# Side-chain replacements in a nanobody against a Rhodobacterales calcium-binding protein

The starting design was a 122-residue nanobody, modelled against a calcium-binding protein from Rhodobacterales (possibly a single domain of it). It lay across the target's strands and neighbouring loops, using all three CDRs and part of its framework. All structures and binding outcomes here were predicted by computer, and none was measured.

Target sequence: MYGGAGNDLLRGGLGGSATDILYGGTGEDTLYGGDGADILYGVDGDDTLYMRGQDRVTGGDGEDDFKTDGWYDTNSVLLKTGNDDFATIEDFSSNGNKSDFLIVEVPSNAAGTFTLATVESPVGSGVYDVQLIKDGSETTVVAKVTNGGADLRVGDNLRIVKI

Starting nanobody: QVQLQESGGGLVQAGGSLRLSCAASGNISSYFLVGWYRQAPGKERELVAGIFSDGGTKYADSVKGRFTISRDNAKNTVYLQMNSLKPEDTAVYYCAVRTLWDRDTGKPQRYWGQGTQVTVSS

The predicted pose of the binder on its target:
């Protein structure tokens, strides 16, 4: 699926399809992989990529936002229980004056405290797990970053947003 | 949609100071990021400074210690105080807003001002 030029909105298929492949193209694009293990390429421009379980995402050039949601409901109940319910970001960049963002969304009225941490896993690999932590103890991996995870800075380019 | 009105640009000597202002039409404390980008000739637009909805700030490495971003929520205005200006700071400076959800488009949106020229003479 190709957006081409312009500011496009792309949605991958629902249901039992194996892999959808989405290309944003140029411009400020918004990509939703949908269910399944999809492959998202923002390509050029400042793109927003909504990541779902086991998606593989590449932002490309520009300042890209990687968003993940659906971890907790409004009653602060964990909604995703599988070990691999998280997407993999294959290029995170915050060098110089360009900065991608990784945004973890939680409901605005969810009870409890939410914080983020990053863990290099395995140590020395350059691969990072992004952890969402509820009440200081309930830890869930919400994303993996295979390149550029050392640039993640909690409170800066790695943020929780309550919506 | 968000409308942005910039002011404060101009010509200044190296070592001097300028203060940019940007008035926004909406509630600036509700936007994901409000701030300033700049674009010099032949270069890509880059983030200079921003304020997140929770009050946290972010600065480009090249301006840390020299530039200060602030906001006045009552006036829906964000300010960039630029001190110790260098010729390399010469650029068009754009006020920018990034939303997480925009009621007009149904998706995240970036809004840009028209830009204001800052020229630092040697």
């Amino acid at each position: 699926m190709y957006g081409g030029a312009g500011n496009d909105l792309l949605r991958g298929g629902l249901g039992g399809s194996a892999t959808d492949i989405l290309y944003g193209g140029t411009g400020e694009d918004t990509l939703y992989g949908g269910d399944g293990a999809d492959i998202l390429y923002g390509v050029d421009g400042d793109d927003t990529l909504y990541m779902r379980g086991q998606d593989r995402v590449t932002g490309g050039d520009g300042e890209d936002d990687f968003k993940t949601d659906g971890w907790y409901d409004t009653n602060s109940v964990l909604l995703k229980t599988g070990n691999d319910d998280f997407a993999t970001i294959e290029d995170f960049s915050s060098n110089g004056n360009k900065s991608d963002f990784l945004i973890v969304e939680v409901p605005s009225n969810a009870a409890g405290t939410f914080t983020l941490a990053t863990v290099e896993s395995p140590v020395g690999s350059g691969v990072y797990d992004v952890q969402l932590i509820k009440d200081g103890s309930e830890t869930t991996v919400v994303a993996k970053v295979t390149n550029g995870g050392a640039d993640l800075r909690v409170g800066d380019n790695l943020r929780i947003v309550k919506i | 949609q968000v409308q942005l009105q910039e002011s404060g640009g101009g010509l200044v000597q190296a070592g001097g100071s300028l203060r940019l202002s940007c008035a926004a039409s909406g509630n600036i404390s509700s936007y994901f990021l409000v701030g300033w980008y700049r674009q010099a000739p032949g270069k890509e637009r880059e983030l200079v400074a921003g304020i997140f909805s929770d009050g946290g700030t972010k600065y480009a490495d090249s301006v840390k210690g020299r530039f200060t971003i602030s906001r006045d929520n009552a006036k829906n205005t964000v300010y960039l105080q630029m001190n110790s200006l260098k010729p390399e700071d010469t650029a068009v400076y754009y006020c920018a807003v990034r939303t997480l959800w925009d009621r007009d488009t149904g998706k995240p949106q970036r809004y840009w001002g028209q830009g204001t020229q800052v020229t630092v003479s040697s």

Residues are numbered sequentially along each chain, not by an antibody scheme. CDR1 and CDR2 gathered around the target's Phe101, while CDR3 reached an acidic patch formed by target Asp46, Glu63 and Asp65. Each mutant was built on and compared with the baseline, the best design up to that point.

## Leucine 33 to phenylalanine, arginine 98 to serine, arginine 110 to glutamine

Leu33 in CDR1 had no lasting target contact. In CDR3, Arg98 paired with target Asp65 and leaned on Phe101, while Arg110 formed salt bridges with target Asp46 and Glu63.

Predicted affinity decreased sharply, and the mutant could not be placed reliably. Removing positive charge from an acidic patch was a plausible cause, though the three replacements could not be separated.

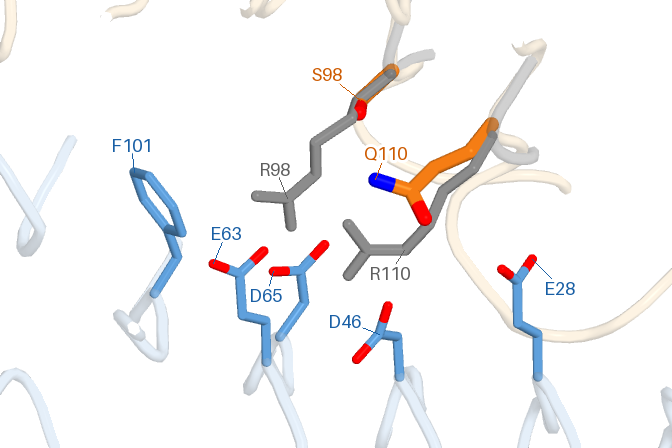
Arginine 110 to glutamine and arginine 98 to serine, overlaid on the earlier pose, with old side chains gray, new ones orange, and target residues including Asp46, Glu63 and Asp65 blue. Each close-up shows one of several predicted models, with close polar atoms joined by dashes; a bond that most other predictions lack is treated as absent in the text.

## Aspartate 54 to leucine, glutamine 109 to arginine

Asp54 in CDR2 formed a salt bridge with target Arg159. Gln109 in CDR3 had no regular partner.

Predicted affinity was essentially unchanged, so the baseline stayed. The pose shifted, with Leu54 resting against target Gly155 and Arg109 pairing with target Asp65 and hydrogen bonding to nearby backbone. Framework Glu44 lost its bridge to target Lys98. Gains and losses may have cancelled.

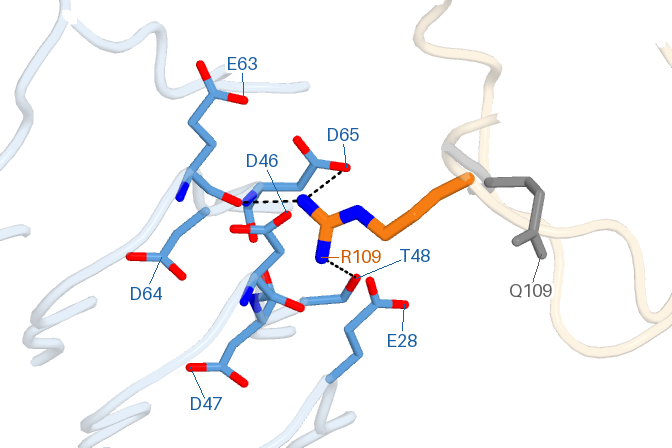
Glutamine 109 to arginine near target Asp46, Asp47, Glu63 and Asp65, with the old binder overlaid on the new pose.

## Phenylalanine 52 to tyrosine

Phe52 in CDR2 lay against the target's Phe101 and Arg159.

This replacement was expected to hurt badly, and it left the binding mode uncertain. Tyrosine adds only a hydroxyl, so the site probably lacked either room or a hydrogen-bond partner for it.

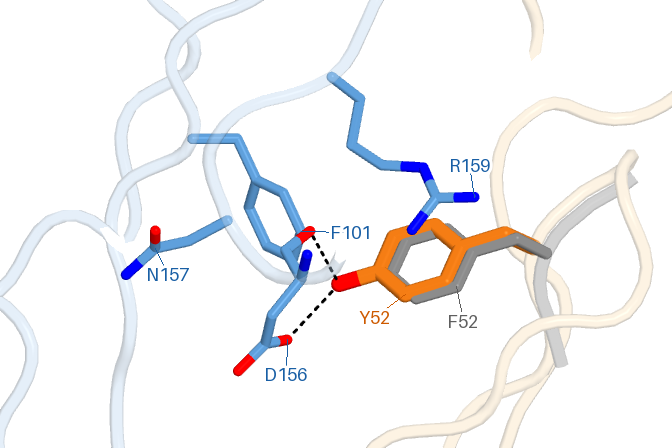
Phenylalanine 52 to tyrosine beside target Phe101, Asp156, Asn157 and Arg159.

## Phenylalanine 52 to valine

The same ring, lying against target Phe101 and Arg159, was exchanged for a small branched side chain.

A large decrease in predicted affinity followed, with no dependable pose. Valine is nonpolar but probably too short to cover Phe101. Together with the tyrosine result, this suggested a need for both the ring's shape and its nonpolar edge.

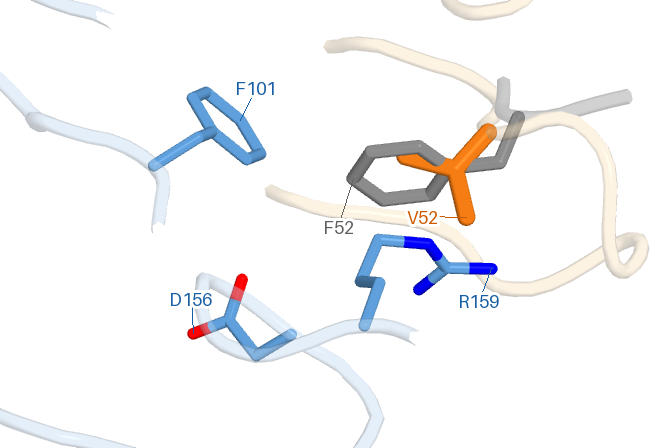
Phenylalanine 52 to valine, overlaid on the earlier pose near target Phe101 and Arg159.

## Aspartate 54 to tyrosine

Here an aromatic ring replaced the CDR2 carboxylate that paired with target Arg159.

The mutant was expected to reduce affinity greatly and had no settled placement. Losing the salt bridge seemed an incomplete explanation, since the leucine mutant had lost it too, albeit with Arg109 present. Tyrosine may have been too bulky beside the target's Gly155 loop.

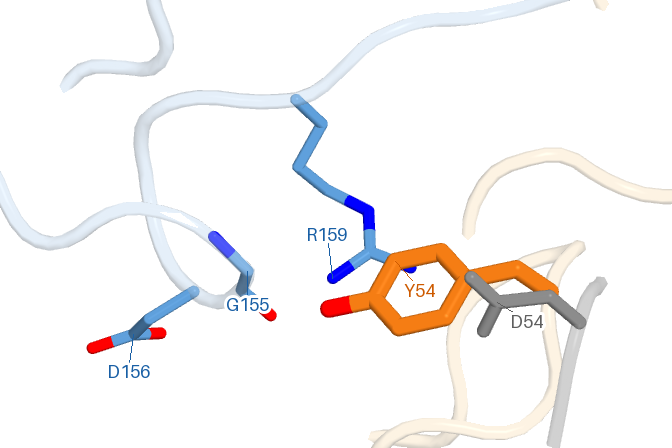
Aspartate 54 to tyrosine, overlaid on the earlier pose near target Gly155, Asp156 and Arg159.

## Phenylalanine 52 to serine, arginine 98 to lysine

Binder Phe52 and Arg98 both touched target Phe101, and Arg98 also bridged to target Asp65.

Predicted affinity fell steeply, and no trustworthy complex emerged. Losing the ring could have been enough, judging by the valine mutant, so this said little about whether lysine could stand in for Arg98.

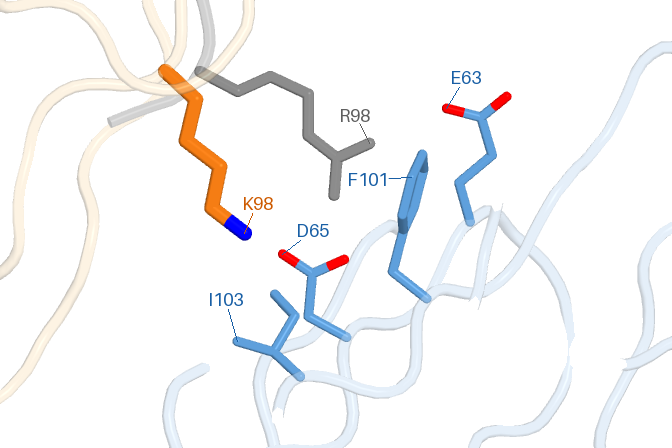
Arginine 98 to lysine, overlaid on the earlier pose near target Glu63, Asp65 and Phe101.

## Phenylalanine 32 to valine, leucine 33 to tryptophan, lysine 58 to phenylalanine

Phe32 in CDR1 covered target Phe101, Ile103 and Val161, while its neighbour Leu33 had no stable contact. Lys58 in CDR2 touched target Phe101 and paired with Asp156.

Together these were expected to hurt severely, and the nanobody's position became unclear. Reduced nonpolar coverage, crowding by tryptophan and the lost charge were all possible causes.

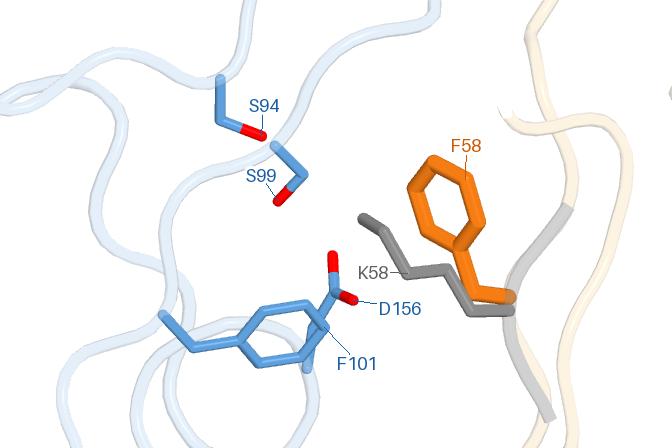
Lysine 58 to phenylalanine, overlaid on the earlier pose near target Ser99, Phe101 and Asp156.

## Phenylalanine 32 to tyrosine, phenylalanine 52 to tyrosine, arginine 98 to valine

All three original residues touched target Phe101, with Arg98 also supplying the bridge to target Asp65.

Predicted affinity was far lower, and the pose was unresolved. Tyr52 had already done this alone, so the other two replacements could not be judged.

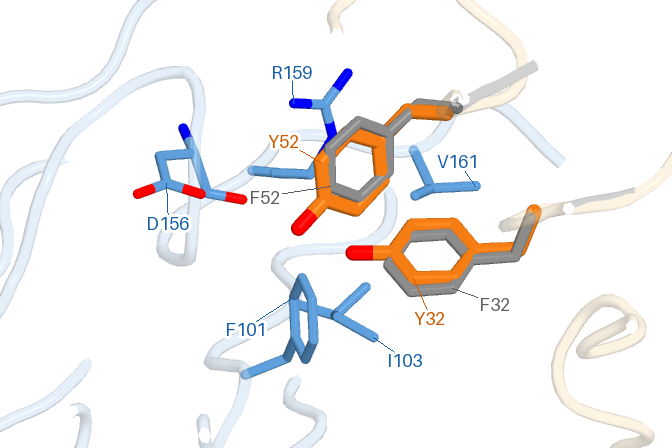
Phenylalanines 32 and 52 to tyrosine, overlaid on the earlier pose near target Phe101, Ile103, Arg159 and Val161.

## Aspartate 54 to serine

Asp54, the CDR2 partner of target Arg159, became a smaller, neutral residue.

This was expected to enhance affinity, and the mutant became the baseline. Ser54 hydrogen bonded to target Asp156 as the pose shifted. Binder Phe52 moved from target Arg159 toward Asp156, framework Leu47 met target Asn97 and Lys98, and framework Glu44 let go of Lys98. A small hydrogen-bond donor probably suited this acidic loop better than another carboxylate did.

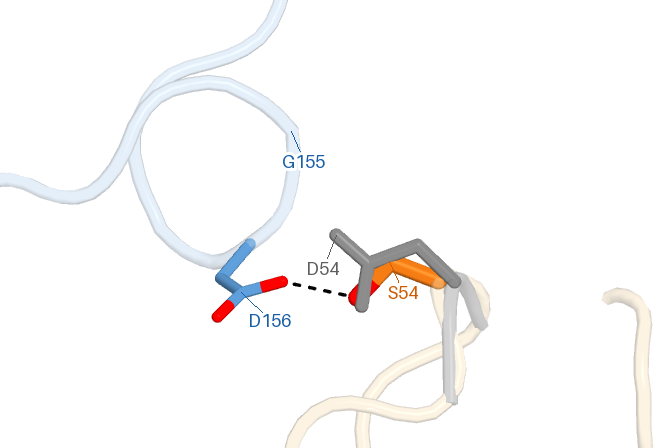
Aspartate 54 to serine beside target Gly155 and Asp156, with the old binder overlaid on the new pose.

## Phenylalanine 32 to glutamine, lysine 58 to arginine, tyrosine 59 to phenylalanine

In the new baseline, Phe32 touched target Phe101, Ile103 and Arg159. Lys58 hydrogen bonded to target Ser94 and the Lys98 backbone, and Tyr59 in CDR2 grazed target Gly96.

Predicted affinity increased, and all three replacements were carried forward. Gln32 kept contact with target Phe101 and Arg159, while Phe59 remained peripheral. Arg58 kept the backbone bond to target Lys98 and gained a salt bridge with Asp151. Arginine's longer reach may have helped, but no mutant isolated it.

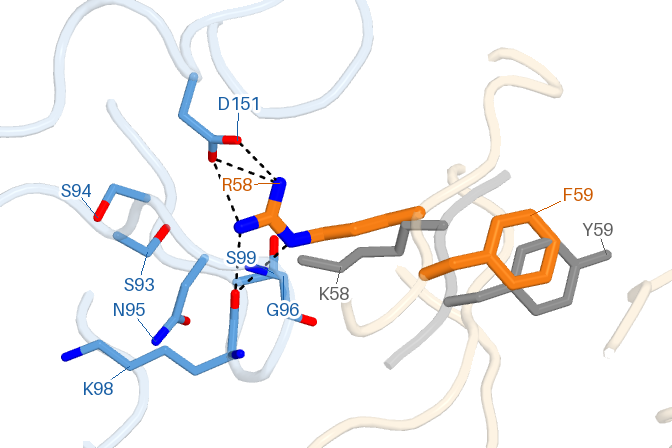
Lysine 58 to arginine and tyrosine 59 to phenylalanine near target Ser94, Gly96, Lys98 and Asp151.

## Glycine 56 to leucine

Gly56 in CDR2 only brushed target Asp156.

Adding the side chain was expected to reduce affinity drastically, and no convincing pose remained. So slight a contact did not explain this. Leucine may have crowded the target, or the binder loop may have needed backbone angles that favor glycine.

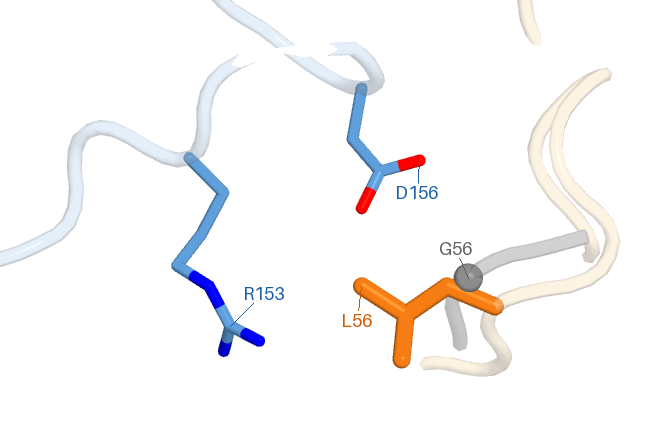
Glycine 56 to leucine near target Arg153 and Asp156.

## Leucine 33 to phenylalanine

By this stage, Leu33 in CDR1 rested against target Phe101.

Predicted affinity decreased, and leucine was retained. Phe33 still touched Phe101, but binder Gln32 lost that contact and Arg58 lost its bridge to target Asp151. Despite new hydrogen bonds to target Ser94 and Asn97, the larger ring seemed to unsettle its neighbours.

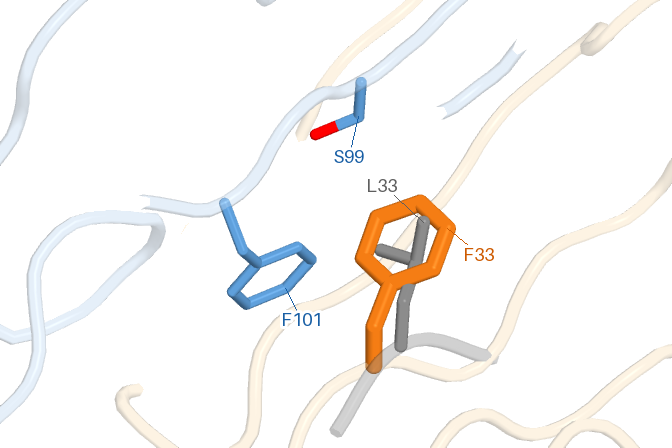
Leucine 33 to phenylalanine beside target Ser99 and Phe101.

## Glutamine 109 to lysine, arginine 110 to lysine

In CDR3, Gln109 still lacked a consistent partner, while Arg110 paired with target Asp46 and Glu63.

The pair was expected to help and entered the baseline. Lys110 preserved those salt bridges. Lys109 bridged to target Asp65 and hydrogen bonded to Thr48 and the Asp47 backbone. Extra positive charge at the acidic patch was a likely reason, although the replacements came together and Arg109 had brought no net gain in an earlier combination.

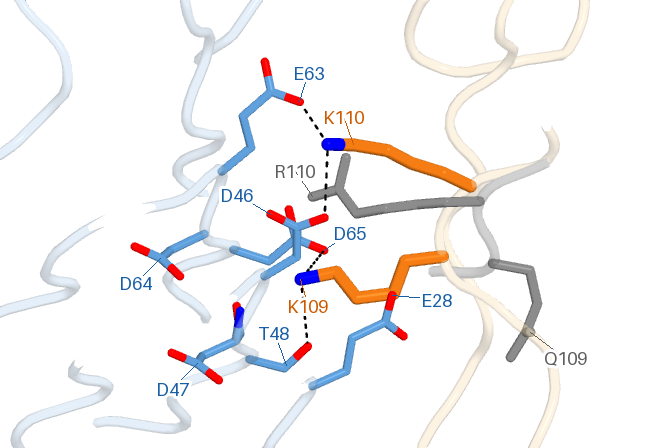
Glutamine 109 and arginine 110 to lysine among target Asp46, Asp47, Thr48, Glu63 and Asp65.

## Serine 54 to aspartate

Ser54 hydrogen bonded to target Asp156 and the Gly155 backbone. This replacement restored the starting residue.

Predicted affinity dropped heavily, with no reliable placement. Aspartate had been accommodated in the original pose, but in the shifted one it would probably have faced Asp156 with a like charge and no hydrogen to donate.

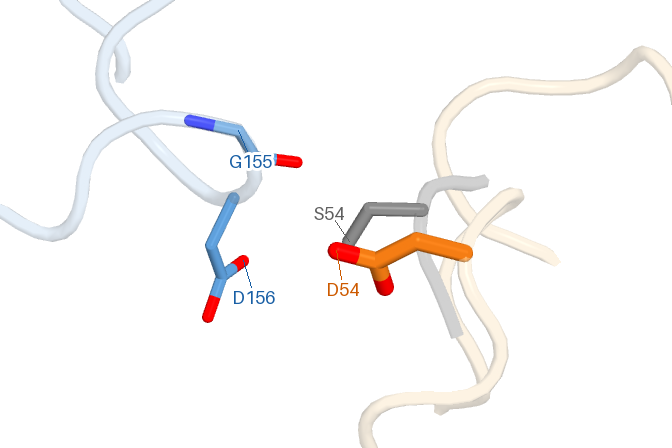
Serine 54 to aspartate beside target Gly155 and Asp156.

## Serine 54 to asparagine

The serine that bonded to target Gly155 and Asp156 was next exchanged for a neutral amide.

This was expected to hurt greatly, and the pose was again uncertain. Charge alone therefore could not explain the position's preferences. Nor could size alone, as leucine had been tolerated in an earlier background. This baseline seemed to depend on the particular geometry of serine's hydroxyl.

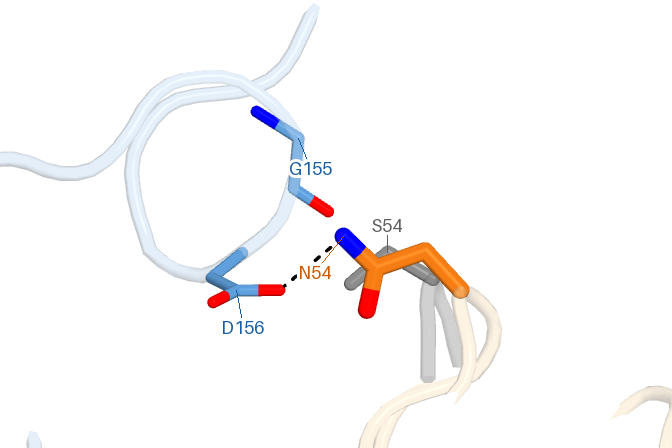
Serine 54 to asparagine beside target Gly155 and Asp156.

## Phenylalanine 52 to glutamate, aspartate 104 to phenylalanine

Phe52 now lay against target Phe101, Asp156 and Asn157. Asp104 in CDR3 skimmed target Leu9, Arg11 and Tyr32.

The mutant was expected to reduce affinity sharply and could not be positioned with any certainty. Trading the ring for a carboxylate beside Asp156 was the likelier cause, though Phe104 was never tried alone.

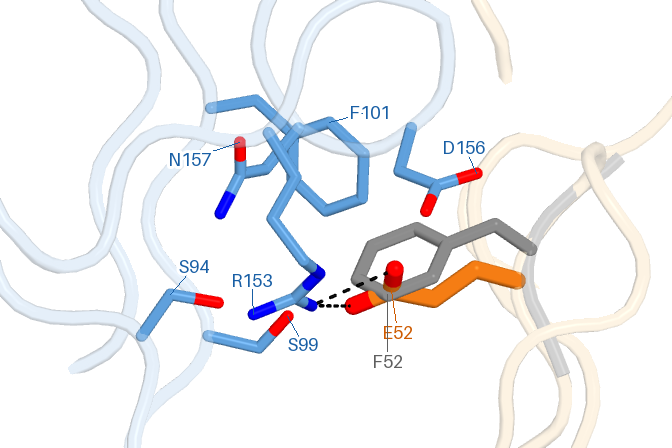
Phenylalanine 52 to glutamate near target Phe101, Asp156 and Asn157.

## Serine 54 to aspartate, arginine 58 to lysine, aspartate 104 to glutamate

Ser54 bonded to the target's Gly155 and Asp156. Arg58 bridged to target Asp151 and bonded to the Asn95 and Lys98 backbone, while Asp104 sat at the edge of the interface.

Predicted affinity decreased by a wide margin, leaving no credible pose. Asp54 alone had done the same, so the effects of Lys58 and Glu104 remained unknown.

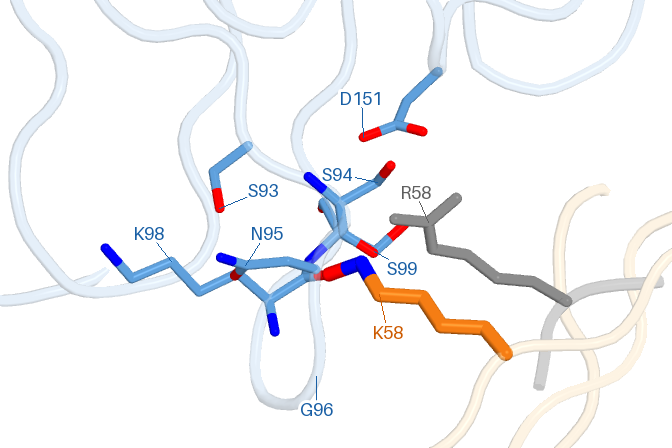
Arginine 58 to lysine near target Asn95, Lys98, Ser99 and Asp151.

## The resulting design and what the predictions favor

The best design carried Gln32, Ser54, Arg58, Phe59, Lys109 and Lys110. Its predicted affinity was far above the starting design's, and its interface was modelled with confidence.

Final nanobody: QVQLQESGGGLVQAGGSLRLSCAASGNISSYQLVGWYRQAPGKERELVAGIFSSGGTRFADSVKGRFTISRDNAKNTVYLQMNSLKPEDTAVYYCAVRTLWDRDTGKPKKYWGQGTQVTVSS

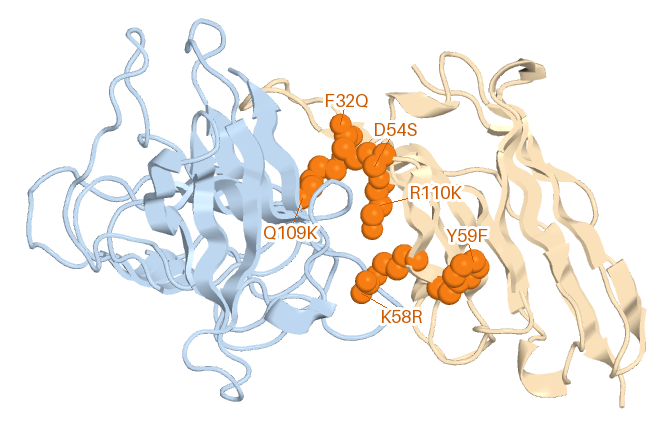
The whole final complex, with the target pale blue, the binder pale orange, and side chains that differ from the start as orange spheres.

Around target Phe101, the predictions favored phenylalanine at binder position 52 and leucine over phenylalanine at 33, while position 32 accepted glutamine in combination. Beside target Gly155 and Asp156, they favored serine at 54 and glycine at 56.

The target's acidic groups appeared to suit long, positive side chains: Arg58 for Asp151, and Arg98, Lys109 and Lys110 for the patch of Asp46, Glu63 and Asp65. None of these was varied alone, so that evidence was weaker. Framework Tyr37, Leu47 and Ala60 added contacts with target Glu63 and the Gly96 to Lys98 loop, but were never varied.

The predictions argued against shrinking the ring at 52 or making it polar, adding bulk at 33 or 56, and replacing Ser54 once the pose had settled around it. More tentatively, they favored keeping CDR3's positive charge wherever it faced the acidic patch.